# Reading mutations in a minibinder against a pyridoxamine 5'-phosphate oxidase N-terminal domain-containing protein

Target sequence: MMTMKMNVEIQDMINENIVHLATTSNDGKPNVVPVGGIRAMSESELLIVDVLFDKTKRNLLENPNVAIAVEVLGKGAPRGYQLKGRATIFTSGEIFEEAEKMVERMAEEMRKRGSGHHPSLTVKSAVHIDVEEIYSTVRQKKEN

Starting binder, 67 residues: SAEEELEEAEEEFDRAFRQAKKDMDEYDAMDDDDDEEQKRQILARILLKMWHAFKKLMAAQEALEQQ

This is the structural model for those sequences.
Amino acid sequence: MMTMKMNVEIQDMINENIVHLATTSNDGKPNVVPVGGIRAMSESELLIVDVLFDKTKRNLLENPNVAIAVEVLGKGAPRGYQLKGRATIFTSGEIFEEAEKMVERMAEEMRKRGSGHHPSLTVKSAVHIDVEEIYSTVRQKKEN
Amino acid sequence: SAEEELEEAEEEFDRAFRQAKKDMDEYDAMDDDDDEEQKRQILARILLKMWHAFKKLMAAQEALEQQ
């Protein structure tokens, strides 16, 4: 109950979609931003690349509690989840290097397809999330 | 088919990349003093679009490799 694990469906949803990341200050003021640079690192860990965080970063520096919403609304039954956990910010080391690898993979695809000029993206930090709670936010209707 | 889905994802990535270049030129032309938050928001939108297109491309490539 204290530790939840993402099944393959949830990991794929995180890896393939934009999510929304909620953070809060210690005095309870929330902030929500869309995030594309996120992946599952394991069944209980998420990695977020910080290139441009501002208010999100300030919240995380004082309060590690986070929530993530991810939804898929396409062919088939709608799916949605909220994941809650605790964040840690890294500016060096293996977790930070994993965030740099994520950006480098994207930059490589940009170079393959561009004639030379592309945005330069510098990773400021990696946000590592230990997932503590998962629940479905979309209820599928059943016949019968 | 998986191959058609990959082609579509590649075209979308190319489109997102071209849009990102245009938006970066607009960003570079902006005034440094009065527009910092607006500049940050433009970069954030560019980055979000690129991550989205990139993730769809990677998913399509993975699907083709499994078939």
């Amino acid at each position: 109950m204290m530790t939840m694990k993402m099944n393959v469906e949830i990991q794929d949803m995180i890896n393939e979609n934009i999510v929304h990341l909620a953070t809060t200050s210690n005095d309870g003021k929330p902030n929500v931003v869309p995030v594309g640079g996120i992946r599952a690192m394991s069944e209980s860990e998420l990695l977020i690349v910080d290139v441009l965080f501002d208010k999100t970063k300030r919240n995380l520096l004082e309060n590690p509690n986070v929530a993530i919403a991810v939804e898929v609304l396409g062919k088939g039954a709608p799916r949605g989840y909220q994941l809650k956990g605790r964040a840690t910010i890294f500016t060096s080391g293996e977790i930070f290097e994993e965030a740099e690898k994520m950006v480098e993979r994207m930059a490589e695809e940009m170079r393959k397809r561009g004639s030379g000029h592309h945005p330069s993206l510098t990773v400021k930090s990696a946000v590592h999330i230990d997932v503590e709670e998962i629940y479905s936010t979309v209820r599928q209707k059943k016949e019968n | 088919s998986a191959e058609e889905e990959l082609e579509e994802a590649e075209e979308e990535f190319d489109r997102a990349f071209r849009q990102a270049k245009k938006d970066m030129d607009e960003y570079d032309a902006m005034d440094d003093d009065d527009d910092e938050e607006q500049k940050r928001q433009i970069l954030a939108r560019i980055l979000l679009k690129m991550w989205h297109a990139f993730k769809k491309l990677m998913a399509a490539q993975e699907a083709l490799e499994q078939q």

The target site includes a helix running through Met102, Met106, Glu109, Met110 and Arg113, the following loop through Pro119, a patch around Glu16 and Ile18, and residues near Gly36 and Leu52. The binder meets it with two helices.

All structures and outcomes here are computed predictions about the interface, not measurements. Each mutant is compared with the working design, the best so far. Mutated residues belong to the binder, and their contact partners to the target.

## 1. E37D and L48W

On helix 2, Glu37 lies near the target's like-charged Asp54, and Leu48 rests against Ile18, Pro34 and Val35. Is this mutant predicted to outperform the working design?

No, it underperforms. Asp37 has no lasting contact, Trp48 misses Val35, and binder Lys56 loses its hydrogen bond to the Glu16 backbone. Tryptophan may be too bulky for this patch.

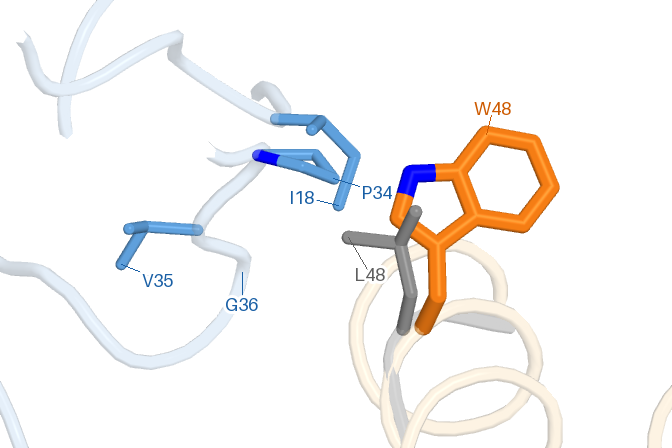
L48W beside target Ile18, Pro34 and Val35, with the old side chain gray, the new one orange and target residues blue. Only one of the repeated predictions is pictured each time, with dashes for its possible hydrogen bonds; the text goes by what most predictions agree on, which may be fewer bonds.

## 2. F54M and L57P

On helix 2, Phe54 covers target Arg105, Met106 and Glu109, while Leu57 touches Glu109. Would the modelled grip loosen?

Yes, it would. Met54 misses Arg105, Pro57 only grazes Arg113, and neighbouring contacts shift. Proline lacks a backbone amide hydrogen and probably disturbs the helix.

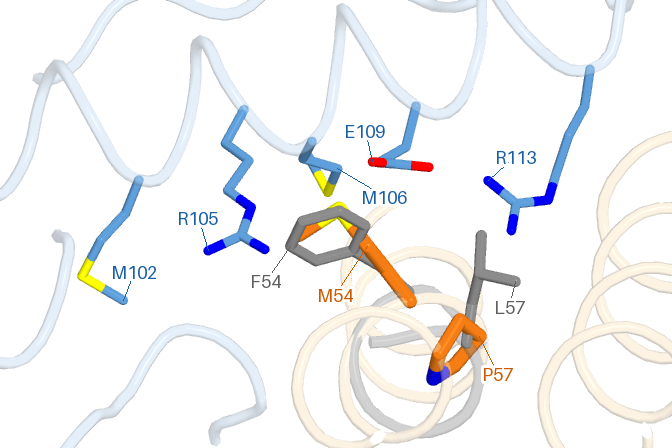
F54M and L57P with target Arg105, Met106, Glu109 and Arg113.

## 3. K21R and F54Y

Lys21, on helix 1, brushes target Ser115 and His117; Phe54 lies against the target helix. Is predicted binding better or worse?

Neither; it is about the same. Arg21 only skims His117, and Tyr54 keeps all three of phenylalanine's partners, as suits a conservative swap.

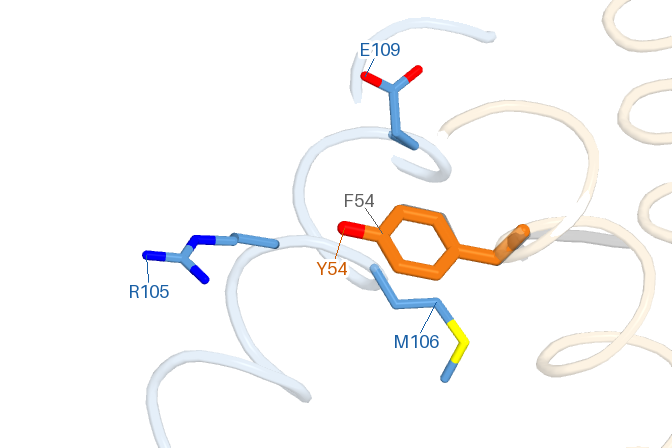
F54Y with target Arg105, Met106 and Glu109.

## 4. F13E and F54M

Phe13, on helix 1, sits against target Glu109, Met110 and Arg113, and Phe54 shares Glu109. What happens to predicted affinity?

It decreases. Met54 keeps its partners this time. Glu13 forms a salt bridge with Arg113 but gives up Met110 and puts negative charge beside Glu109, probably a poor trade.

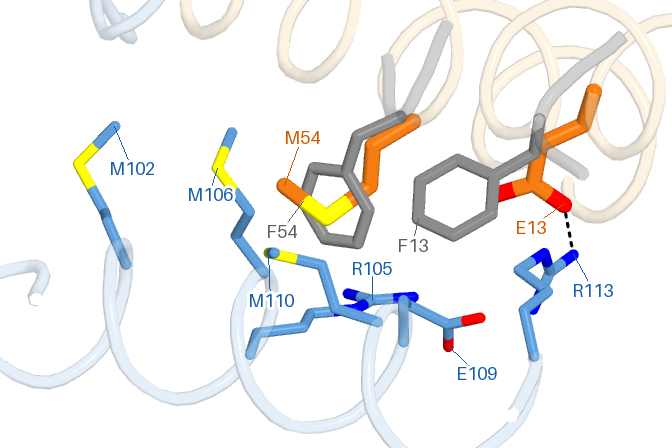
F13E and F54M with target Met106, Glu109, Met110 and Arg113.

## 5. F17Y and K56S

Phe17, on helix 1, contacts target Met110, Arg113 and His118. Lys56, on helix 2, hydrogen-bonds to Asn17 and the Glu16 backbone. Are these mutations predicted to be deleterious?

No, together they are neutral. Tyr17 keeps its partners and adds a hydrogen bond to the Gly114 backbone, while Ser56 loses both bonds. Gain and loss may cancel, or both may matter little.

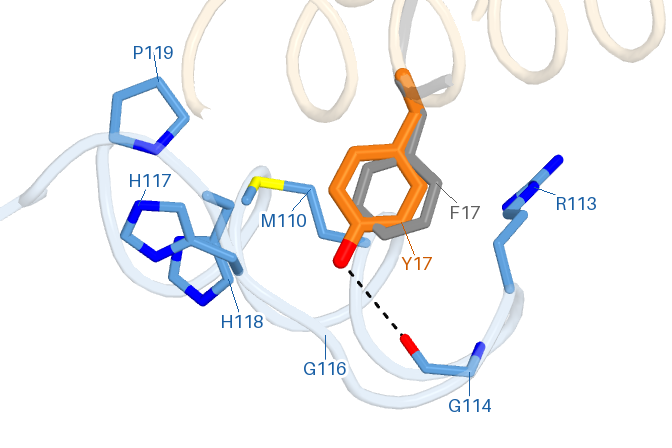
F17Y with target Met110, Arg113, Gly114 and His118.

## 6. K56Y and M58H

Lys56 bonds to target Glu16 and Asn17, and nearby Met58 touches Glu109. How does the computed interaction change?

It is greatly diminished. Neither new residue holds a contact, and binder Arg40 and Leu48 lose Asp54 and Val35, respectively. Since the K56S mutant tolerates losing the same bonds, the new rings may be unsettling the wider fit.

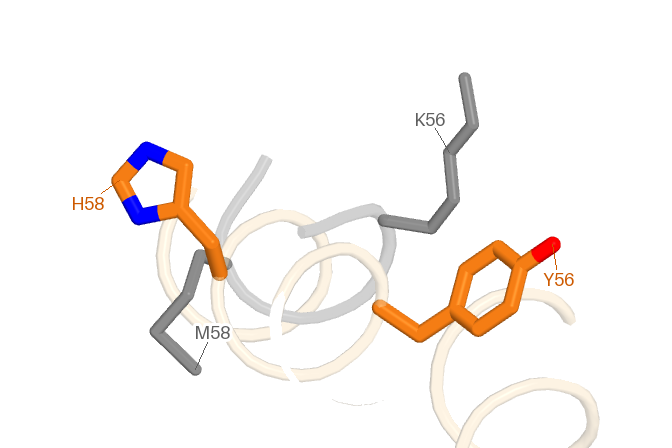
K56Y and M58H, with the old binder overlaid on the new pose and no target residue near enough to draw.

## 7. L57P and A59K

On helix 2, Leu57 touches target Glu109 and Ala59 touches Glu16. Does this mutant beat the working design in the prediction?

No, it falls far short. Lys59 forms salt bridges with Asp12 and Glu16, but Pro57 has no stable partner and binder Lys56 loses both hydrogen bonds. A proline-distorted helix is again a plausible cause.

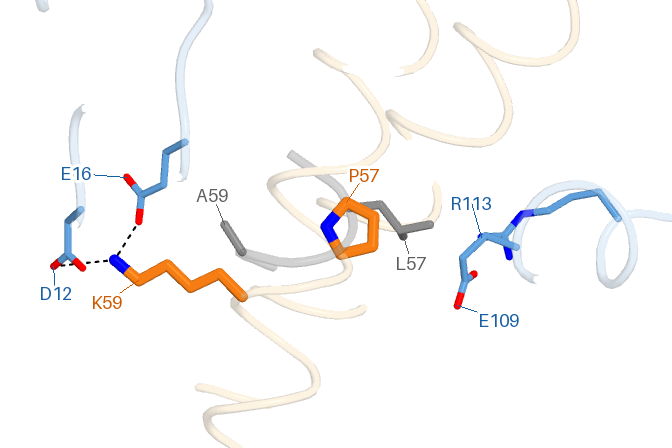
L57P and A59K with target Asp12, Glu16, Glu109 and Arg113.

## 8. E10K and R40N

Glu10, on helix 1, grazes target Arg113. Arg40, on helix 2, leans on Asp54 near the like-charged Lys124. Is the mutant expected to lose grip?

No, its grip stays about the same. Lys10 brings positive charge near Arg113, while Asn40 merely brushes Leu52. One repulsion replaces another, perhaps evening out.

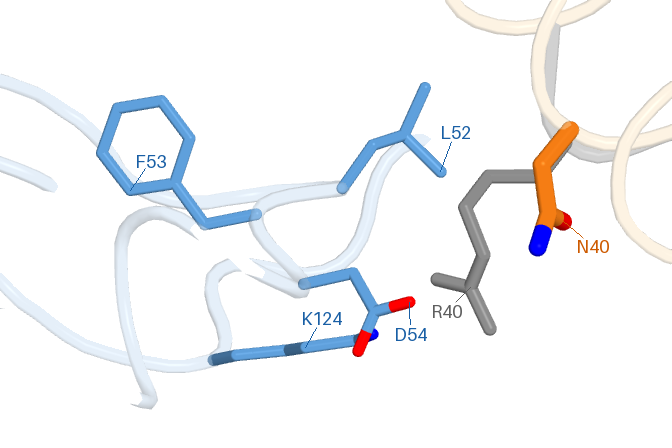
R40N with target Leu52, Asp54 and Lys124.

## 9. F54N and L57K

Phe54 spans target Arg105, Met106 and Glu109, and Leu57 also meets Glu109. Should this mutant bind better or worse?

It is predicted to bind about equally. Asn54 retains only Met106, but Lys57 adds a salt bridge to Glu109, which may offset the lost packing.

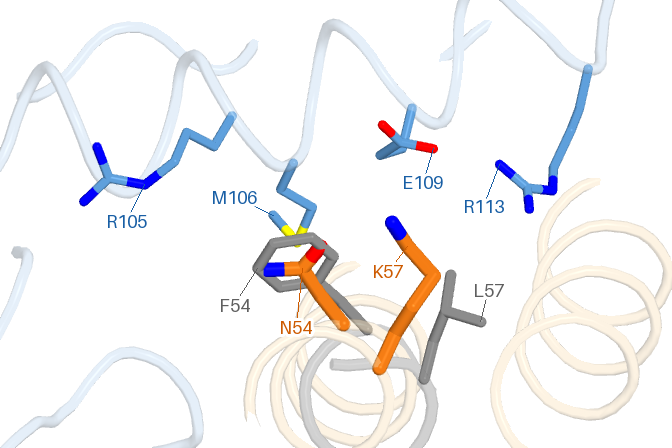
F54N and L57K with target Arg105, Met106 and Glu109.

## 10. R40V and A59E

Arg40 rests on target Asp54, and Ala59 on Glu16. What is the effect on computed affinity?

Affinity drops. Val40 hardly reaches Leu52, Glu59 sets one acid against another at Glu16, and binder Lys56 loses its bond to Asn17. Because the R40N mutant tolerates losing arginine, charge repulsion is the likelier culprit.

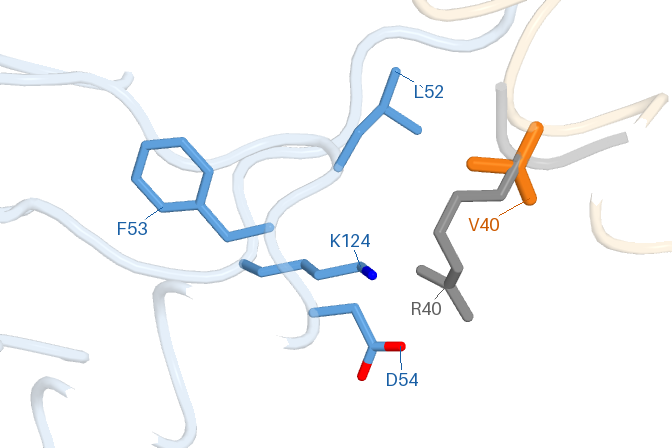
R40V with target Leu52, Asp54 and Lys124.

## 11. A44G and L47I

On helix 2, Ala44 skims target Leu52, and Leu47 packs against Val51 and Leu52. Does this pair harm predicted binding?

No, it is neutral. Gly44 remains marginal, and Ile47 keeps both partners while adding Leu121. The hydrophobic patch seems to accept either isomer.

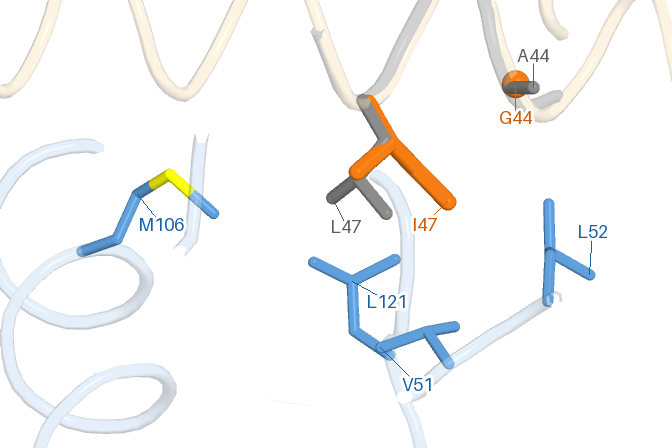
A44G and L47I with target Val51, Leu52 and Leu121.

## 12. F54W and K55H

Phe54 lies along the target helix. Lys55 touches Asn15 and Glu16 and hydrogen-bonds to the backbones of Ile14, Asn17, Gly36 and Ile38. How is the modelled interaction altered?

It is diminished. Trp54 keeps its partners, but His55 bonds only to the Asn15 and Gly36 backbones. A short ring probably cannot replace lysine's long reach and charged tip among these backbone oxygens.

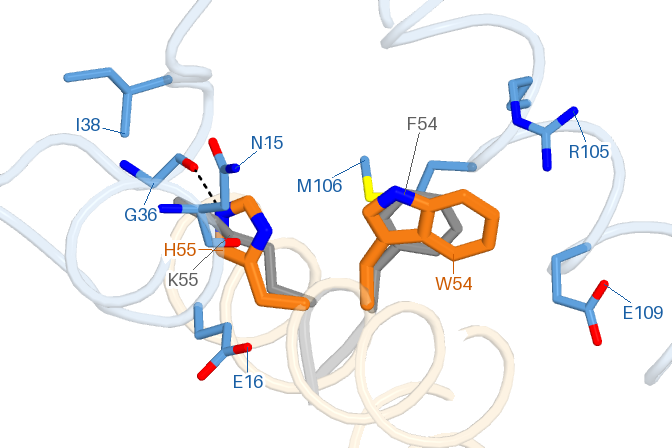
F54W and K55H with target Asn15, Glu16, Gly36, Ile38 and Met106.

## 13. K21V and L47V

Lys21 sits loosely by target Ser115 and His117, while Leu47 contacts Val51 and Leu52. Is it correct that this mutant outperforms the working design?

Yes, in the prediction it does, and it becomes the new working design. Val21 settles against Gly116 and His117, and Val47 shifts to Pro119 and Leu121. Smaller side chains may let this target loop sit closer, though neither mutation is tested alone.

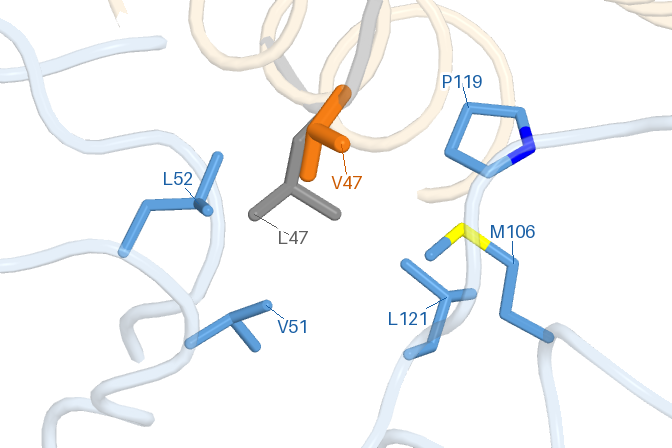
L47V with target Val51, Leu52, Pro119 and Leu121.

## 14. V21H and F54V

Val21 now packs against target Gly116 and His117, and Phe54 still covers Arg105, Met106 and Glu109. Would the predicted grip weaken?

Yes. His21 only grazes His117, Val54 misses Arg105, and binder Phe13 and Phe17 lose Met110 and His118, respectively. Looser packing along both helices is the likely reason.

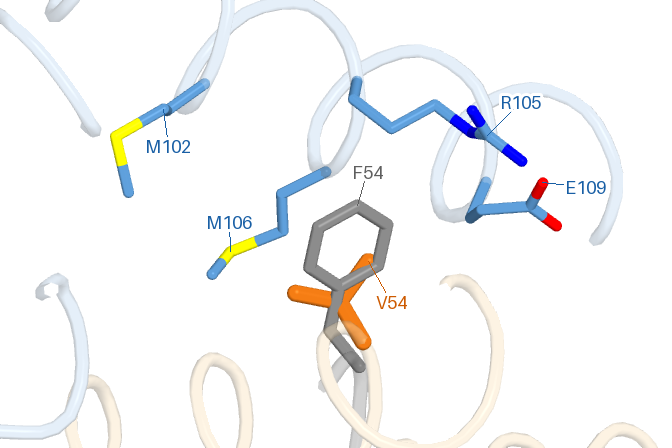
F54V with target Arg105, Met106 and Glu109.

## 15. M24Y and H52L

Met24, on helix 1, lies against target His117, His118 and Pro119. His52, on helix 2, touches Ile18. Is modelled binding better or worse?

It is much the same. Both replacements keep their partners, suggesting that these positions accept different side chains able to pack.

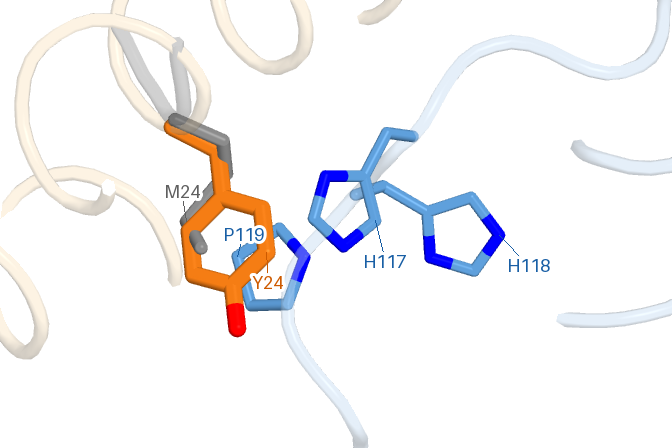
M24Y with target His117, His118 and Pro119.

## 16. D25N and E37R

Asp25, on helix 1, has no consistent partner, and Glu37 lies near target Asp54. How does predicted affinity respond?

There is no discernible effect. Asn25 just reaches His117, and Arg37 removes the repulsion without forming a salt bridge. Both positions appear peripheral.

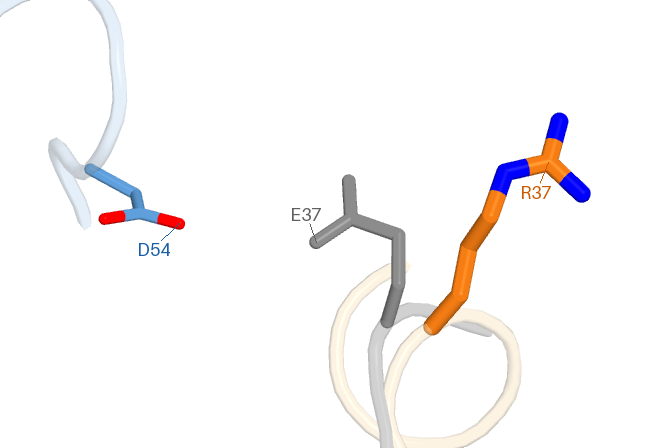
E37R with target Asp54.

## 17. F17L and Q61R

Phe17 contacts target Met110, Arg113 and His118, while Gln61, on helix 2, brushes Glu109. Is this pair deleterious to computed binding?

No, it is advantageous, and both mutations are kept. Leu17 retains only Met110, while binder Glu10 now packs against Arg113. Arg61 forms a salt bridge with Glu109, despite nearby Lys112 and Arg113. That bridge may explain the gain, but the two mutations' contributions cannot be separated.

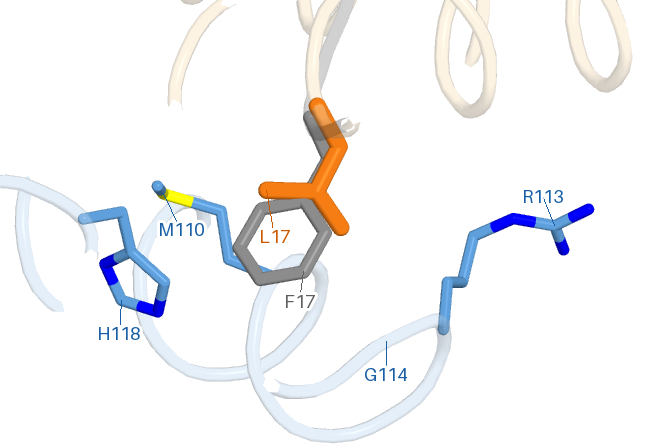
F17L with target Met110, Arg113 and His118.

## What the target favors

The best design carries F17L, K21V, L47V and Q61R and is predicted to bind better than the starting binder.

Final sequence: SAEEELEEAEEEFDRALRQAVKDMDEYDAMDDDDDEEQKRQILARIVLKMWHAFKKLMAAREALEQQ

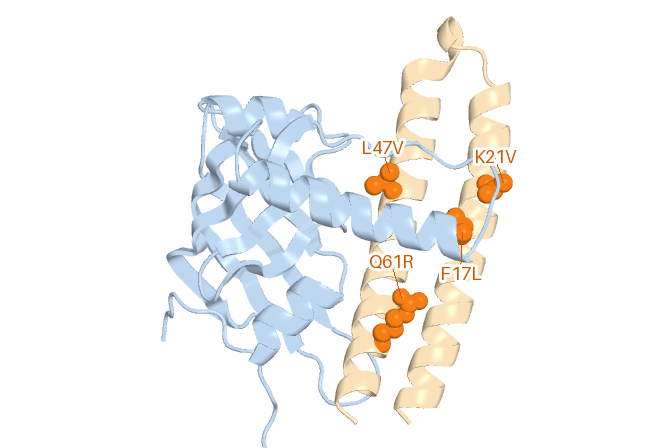
The final complex, with the target pale blue, the binder pale orange and the changed side chains as orange spheres.

The predictions favor a hydrophobic centre. Binder Trp51, never mutated, nestles among target Gly36, Gly37, Val49, Met102, Val103 and Met106. Phe13, Leu17 and Met50 cover Met110, and Leu48 fits against Ile18, Pro34 and Val35. An aromatic residue suits position 54, although asparagine is tolerated alongside Lys57. Compact valines at 21 and 47 are favored as a pair, with Met24 or tyrosine against the loop around His118.

Around this centre, the models favor Lys55 reaching into the target backbone, a positive side chain near Glu109, as Arg61 supplies, and acids facing Arg113, as Glu10 and Asp14 do in the final design.

Judging from paired mutations, the predictions argue against proline within helix 2, acids at 13 or 59, tryptophan at 48, histidine at 55, and rings at both 56 and 58. A new salt bridge does not guarantee a predicted gain when packing or helix shape suffers.